The binder covers a largely helical surface of Tim10, the mitochondrial import inner membrane translocase subunit, where methionine, leucine and isoleucine side chains lie among charged ones.

Target sequence: MALPQISTADQAKLQLMQEMEIEMMSDLYNRMTNACHKKCIPPRYSESELGKGEMVCIDRCVAKYLDIHEKIGKKLTAMSMQDEELMKKMSS

Starting minibinder, 72 residues: SRLRRIFGPFAEFLVELAEFVRENDDEEEIRRVRRRVRRMIRAAFEEQDEEVDDDDEDILEFFEDFVDRPLN

Co-folded model of the target and the binder:
Amino acid sequence: MALPQISTADQAKLQLMQEMEIEMMSDLYNRMTNACHKKCIPPRYSESELGKGEMVCIDRCVAKYLDIHEKIGKKLTAMSMQDEELMKKMSS
Amino acid sequence: SRLRRIFGPFAEFLVELAEFVRENDDEEEIRRVRRRVRRMIRAAFEEQDEEVDDDDEDILEFFEDFVDRPLN
């Protein structure tokens, strides 16, 4: 029946880690969109509007990043669980 | 949401790495752990794709940058 003891300091740490996770996801998304825009869109002074080709390029780029991101995230989780030394260091 | 499903696992991993770095005083040990994580990312990347093209190299750099600078 014992609930985990969560002190005020522990609650603050958990809150911070959750906020860091949200920030990480936002940063991942923003960096992905920036990378795809940089790859697909010519220098701003050359074009003021996106053409159909540029929009297709961005859509393809984003789809590829999302697919790879999901696969890599899953593999990293699985690989880290098998790496006993790394798990001990990061968990402790 | 779909974004949490896709980004959540890597973000969670990076948060744990960042916590380890914050709690550890040994700079050489931190460097060693980051190097191991980068090797794991590269290995995972190569397992999912037998041929690496220019797009794949940019994406690999994207992930490796987060190991060194997760929130910059």
């Amino acid at each position: 029946m014992a609930l985990p003891q969560i002190s005020t300091a522990d609650q603050a740490k958990l809150q911070l880690m959750q906020e860091m996770e949200i920030e990480m996801m936002s940063d991942l998304y923003n960096r992905m969109t920036n990378a795809c825009h940089k790859k697909c869109i010519p220098p701003r002074y050359s074009e003021s509007e996106l053409g159909k080709g540029e929009m297709v390029c961005i859509d393809r780029c984003v789809a590829k990043y999302l697919d790879i991101h999901e696969k890599i995230g899953k593999k990293l989780t699985a690989m880290s669980m098998q790496d006993e030394e790394l798990m001990k260091k990061m968990s402790s | 949401s779909r974004l949490r499903r896709i980004f959540g696992p890597f973000a969670e991993f990076l948060v744990e790495l960042a916590e380890f770095v914050r709690e550890n005083d040994d700079e050489e040990e931190i460097r060693r752990v980051r190097r191991r994580v980068r090797r794991m990312i590269r290995a995972a990347f190569e397992e999912q794709d037998e041929e690496v093209d220019d797009d794949d190299e940019d994406i690999l750099e994207f992930f490796e940058d987060f190991v060194d600078r997760p929130l910059n």

All structures and binding outcomes here are predictions, with no experimental measurements behind them. Every change is in the binder.

## Mutant 1

The p.Arg2Lys + p.Phe63Arg pair seems to hurt predicted binding severely and is dropped. Binder loop residue Arg2 only grazes target Leu66, whereas Phe63, in binder helix 3, rests against target Ile68, His69 and Ile72. The mutant cannot be placed reliably. A charge in this mostly nonpolar patch is a plausible cause, although neither change is tested alone.

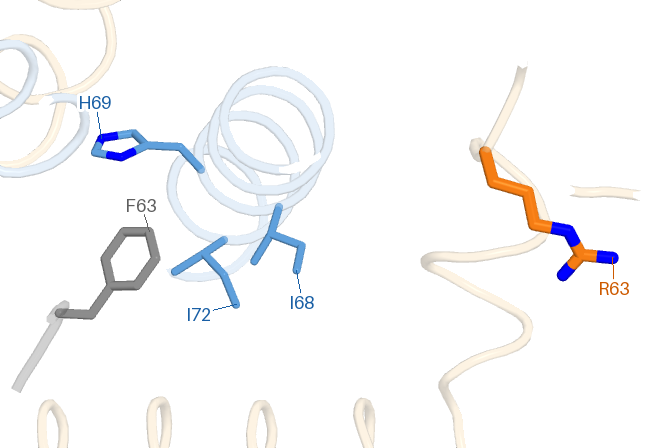
The p.Phe63Arg change, overlaid on the earlier pose, with the old side chain gray, the new orange and target Ile68, His69 and Ile72 blue. Each close-up shows one of several predicted models, with close polar atoms joined by dashes; a bond that most other predictions lack is treated as absent in the text.

## Mutant 2

Predicted affinity after p.Leu3Phe + p.Phe62Thr is essentially unchanged. Binder loop position 3 keeps target Tyr29 and adds Met25. In helix 3, threonine trades the ring's contacts with target Leu28, Arg31, Met32 and Tyr65 for a hydrogen bond to Tyr65. Gains and losses may cancel, and the starting design stands.

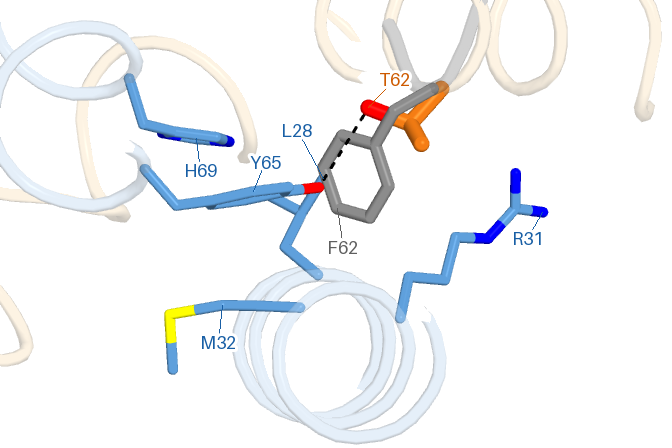
The p.Phe62Thr change with target Leu28, Arg31, Met32 and Tyr65.

## Mutant 3

For p.Phe62Ile, the computed verdict is inconsequential. Isoleucine retains target Arg31 and Tyr65 but loses Leu28 and Met32, suggesting that binder position 62 does not need an aromatic ring. The change is not kept.

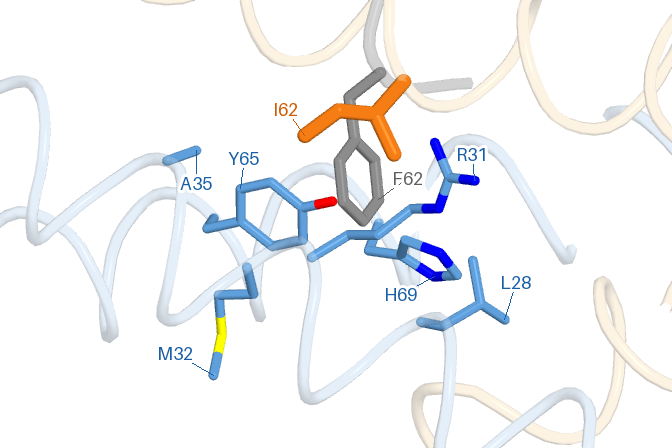
The p.Phe62Ile change with target Leu28, Arg31, Met32 and Tyr65.

## Mutant 4

With p.Leu14Glu + p.Asp55Gln in place, predicted binding is weaker than for the best design so far. Leu14, in binder helix 1, originally touches target Met24, and binder loop residue Asp55 forms a salt bridge with target Lys39. No dependable pose emerges for the mutant. Either a charge beside methionine or the neutralized bridge could be responsible.

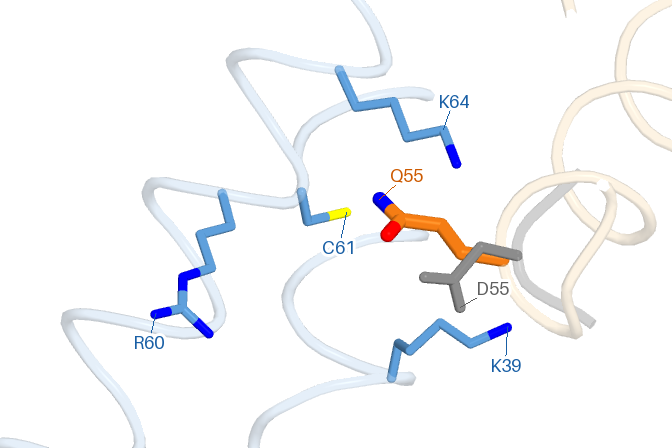
The p.Asp55Gln change with target Lys39 and Lys64.

## Mutant 5

The p.Val15Leu change seems to do nothing to predicted binding and is not kept. The longer helix 1 side chain keeps target Met20 and Glu21 and exchanges Met17 for Met24, apparently an even trade between methionines.

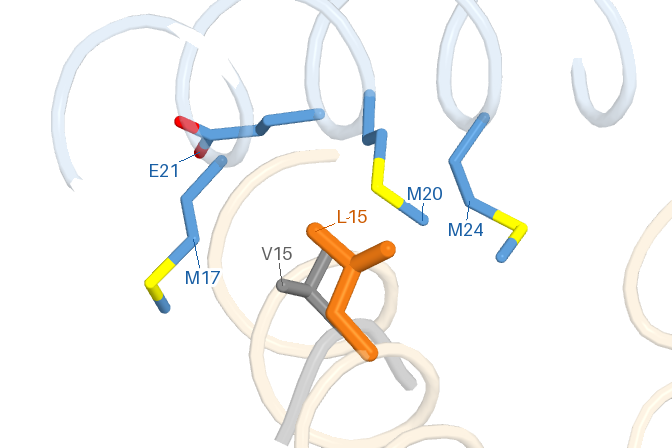
The p.Val15Leu change with target Met17, Met20, Glu21 and Met24.

## Mutant 6

Modelled affinity after p.Met40Ile is about the same, so methionine stays. In binder helix 2, the branched isoleucine holds target Leu76 and Met79, gains Lys75 and gives up Ser80 and Leu86. Either nonpolar side chain appears to suit this patch.

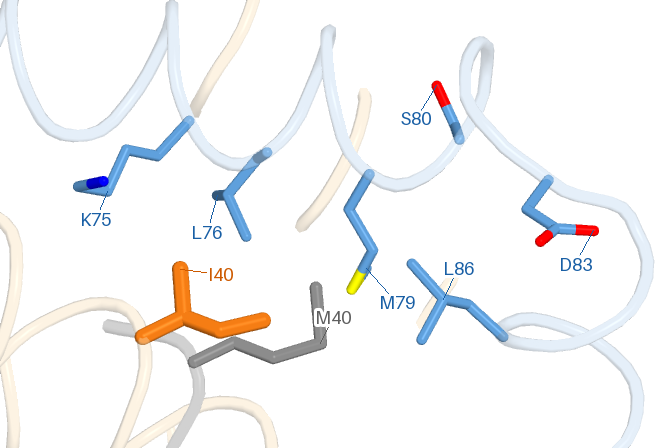
The p.Met40Ile change with target Lys75, Leu76, Met79 and Leu86.

## Mutant 7

The p.Glu23Asp + p.Glu47Asp mutant is predicted to be neutral and is set aside. Shortening binder residue 23, in helix 1, breaks its salt bridge to target Lys13. Binder Asp47, in helix 2, keeps the bridge to target Lys75 and adds packing and a backbone hydrogen bond there, which may compensate.

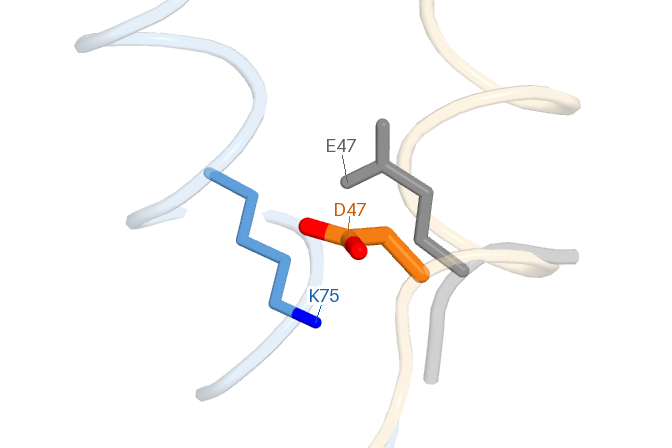
The p.Glu47Asp change with target Lys75.

## Mutant 8

With p.Glu12Asp + p.Glu23Leu, expected binding roughly matches the best design so far, which stands. In binder helix 1, residue 12 remains an acid near target Glu21, so any repulsion probably persists. Binder residue 23 again loses target Lys13, suggesting that this bridge contributes little.

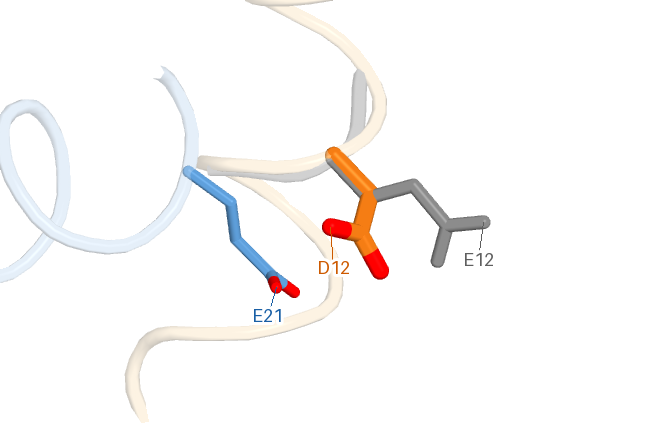
The p.Glu12Asp change with target Glu21.

## Mutant 9

The p.Asp65Glu + p.Phe66Tyr pair seems to help predicted binding, and both helix 3 changes are carried forward. Binder Tyr66 keeps the ring's contacts with target Asp27, Leu28 and Arg31, adds Met24 and hydrogen-bonds to Asp27. Binder residue 65 loses a marginal contact with target Arg31. The tyrosine hydroxyl offers a plausible explanation, but its effect is not isolated.

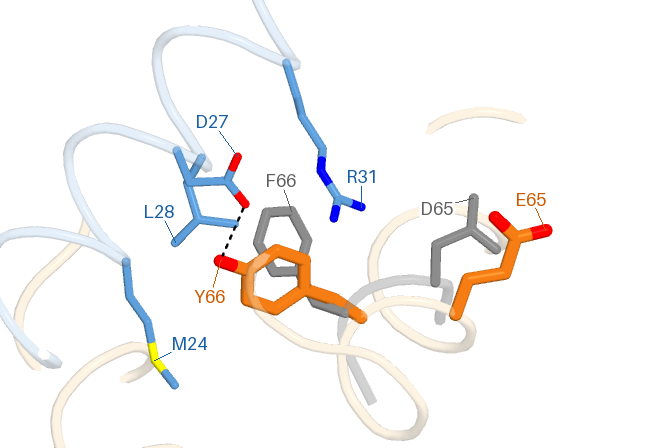
The p.Asp65Glu + p.Phe66Tyr changes with target Met24, Asp27, Leu28 and Arg31.

## Mutant 10

Predicted affinity after p.Ala18Val is reduced, so alanine stays. In binder helix 1, alanine just brushes target Met20, while valine sits against it. The added contact does not explain the loss, although a β-branched residue may fit this helix less well.

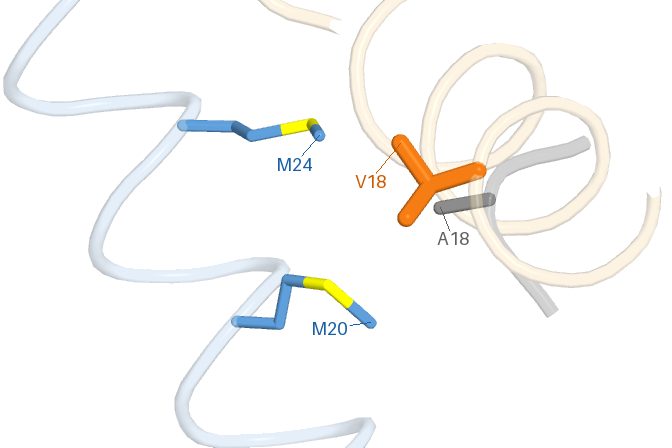
The p.Ala18Val change with target Met20 and Met24.

## Mutant 11

For p.Phe45Ala, the computed effect is negligible, and the change is not kept. Removing the ring from binder helix 2 gives up target Ile68 and leaves only a glancing contact with Ile72, so this packing appears dispensable.

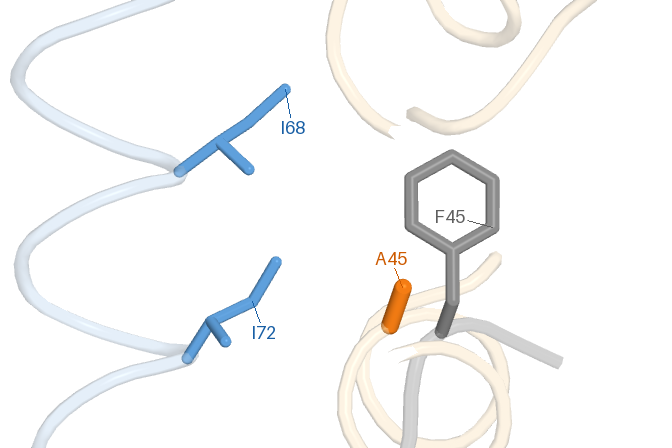
The p.Phe45Ala change with target Ile68 and Ile72.

## Mutant 12

With p.Glu23Asp + p.Tyr66Trp, modelled binding is about level with the best design so far, which is retained. Binder residue 23 loses its bridge to target Lys13. Binder Trp66 shifts from target Leu28 and Arg31 toward Met20 and Glu23, keeping Met24 and a hydrogen bond to Asp27. Either ring with a hydrogen-bond donor may serve.

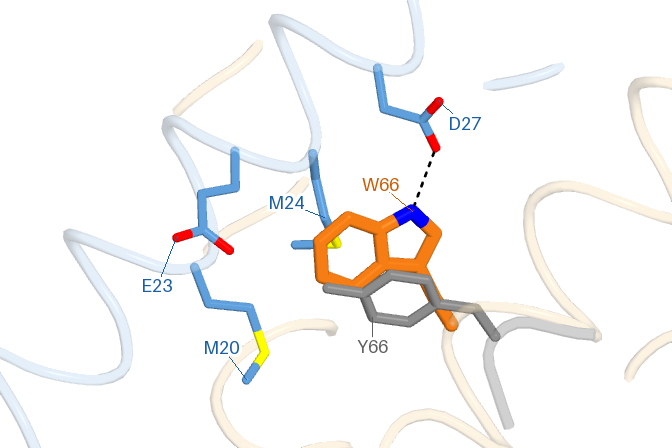
The p.Tyr66Trp change, with the old binder overlaid on the new pose, beside target Met20, Glu23, Met24 and Asp27.

## Mutant 13

The p.Glu65Arg change seems to help predicted binding and is carried forward. Glutamate at this helix 3 position has no stable partner, whereas arginine forms a salt bridge with target Asp27. Binder Glu61 also gains a bridge to target Arg31. These pairings probably outweigh the new arginine's proximity to the like-charged Arg31.

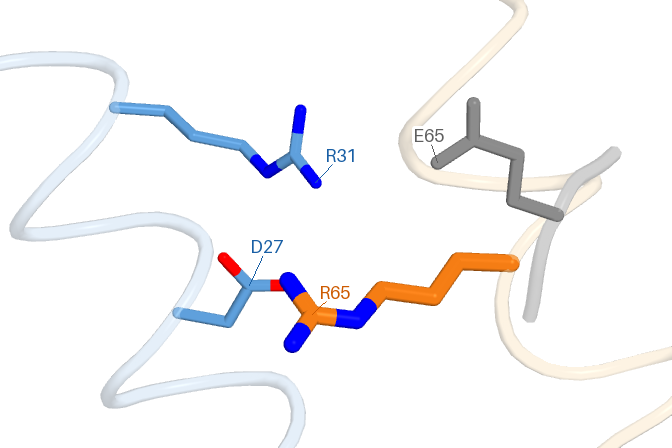
The p.Glu65Arg change, with the old binder overlaid on the new pose, beside target Asp27 and Arg31.

## Mutant 14

Expected affinity after p.Glu51Ile + p.Asp55Ile is reduced, and both loop changes are dropped. Binder residue 51 loses its backbone hydrogen bond to target Lys64, and binder residue 55 exchanges its bridge to target Lys39 for contact with Tyr65. Acids may suit these lysines better, consistent with mutant 4, although neither mutant isolates position 55.

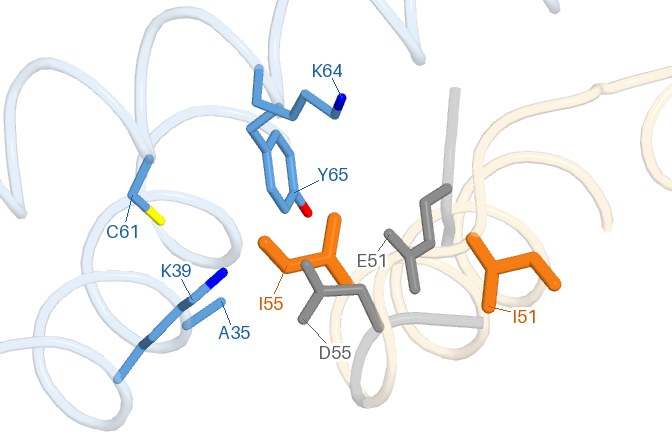
The p.Glu51Ile + p.Asp55Ile changes with target Lys39, Lys64 and Tyr65.

## Mutant 15

For p.Glu12Asp alone, the predicted verdict is inconsequential, and glutamate stays. Both acids touch target Met17 from helix 1. Aspartate also lies near target Glu21, apparently at little cost.

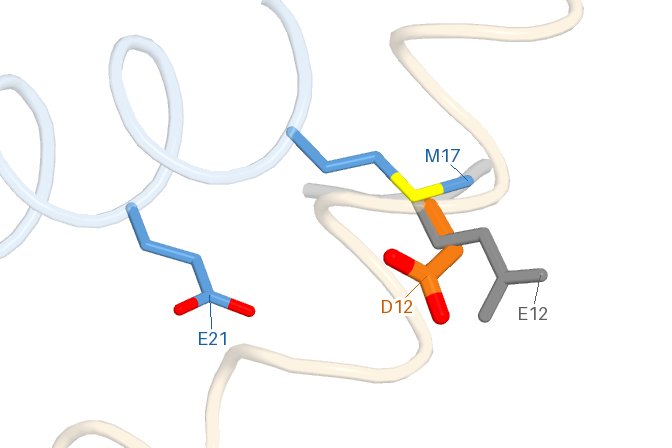
The p.Glu12Asp change with target Met17 and Glu21.

## Mutant 16

With p.Arg32Lys in place, computed binding is much the same as for the best design so far, and arginine stays. Neither side chain engages the target steadily from helix 2, and the charge is conserved, which probably explains the tolerance.

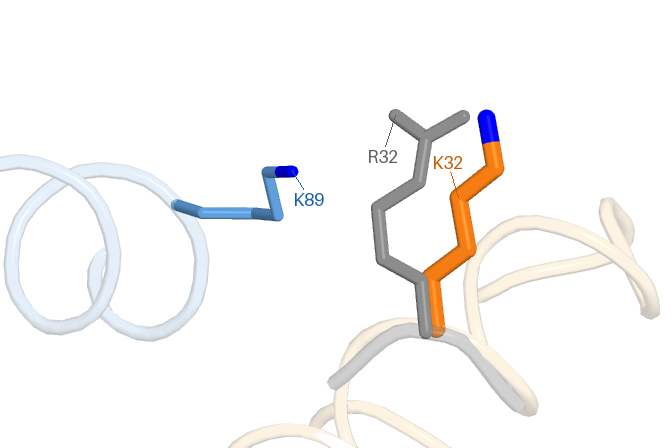
The p.Arg32Lys change with target Lys89.

## Mutant 17

The p.Ile59Leu change seems to hurt predicted binding and is dropped. In helix 3, leucine keeps target His69 and adds Tyr65 and Ile68. However, binder Arg2, Glu50 and Glu51 lose contacts with target Asp67, Lys71 and Lys64, respectively. The new shape may gain local packing at the expense of the loops.

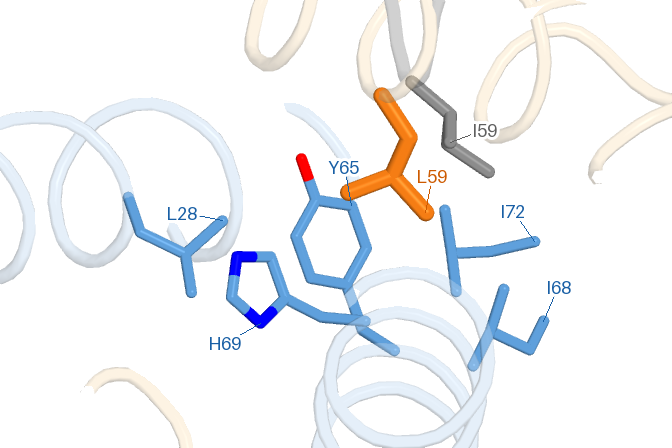
The p.Ile59Leu change with target Tyr65, Ile68 and His69.

## Mutant 18

Predicted affinity after p.Leu3Pro + p.Phe10Ile is improved, and both changes are kept. Binder loop position 3 releases target Met25. In helix 1, binder Ile10 keeps target Leu76, loses Met24 and gains a backbone hydrogen bond to Thr77. Binder Arg2 loses its bridges to target Asp67 and Glu70, but binder Arg4 and Arg5 now pair with target Glu70 and Glu21, and binder Ile6 meets target Met25. A rearranged N-terminus may explain the gain, which cannot be assigned to either change alone.

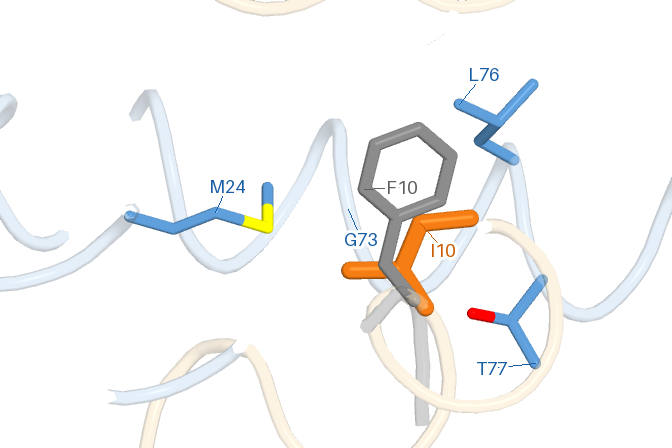
The p.Phe10Ile change with target Met24, Leu76 and Thr77.

## The resulting design

Mutant 18 is the best design overall and is predicted to bind far better than the start, from which it differs by p.Leu3Pro + p.Phe10Ile + p.Asp65Arg + p.Phe66Tyr.

Final sequence: SRPRRIFGPIAEFLVELAEFVRENDDEEEIRRVRRRVRRMIRAAFEEQDEEVDDDDEDILEFFERYVDRPLN

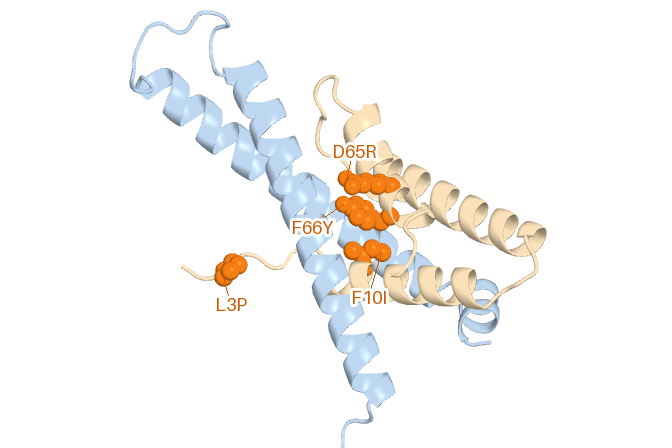
The final complex, with the target pale blue, the binder pale orange and side chains that differ from the start as orange spheres.

## What Tim10 wants from a binder

The predictions favor a broad nonpolar face. Binder Phe7, Leu14, Val15 and Phe62 cover the methionine-rich target stretch from Leu16 to Leu28. Binder Ile10, Phe13, Met40 and Ile41 meet the region around target Leu76 and Leu86, while binder Ile59 and Phe63 meet target His69. Binder positions 15, 40, 45 and 62 tolerate the alternatives tried.

They also favor complementary polar groups. The clearest case is arginine at binder position 65, facing target Asp27, accompanied by an aromatic hydrogen-bond donor at 66. Binder Pro3 with Ile10 is favored as a pair, with nearby arginines reaching target acids, and the binder loop at 51–55 appears best left acidic near target Lys39 and Lys64.

The predictions argue against valine at binder position 18 and leucine at 59, despite their added contacts. Less certainly, because the evidence comes from paired changes, they argue against charges at binder positions 14 and 63 and against removing the loop's acids.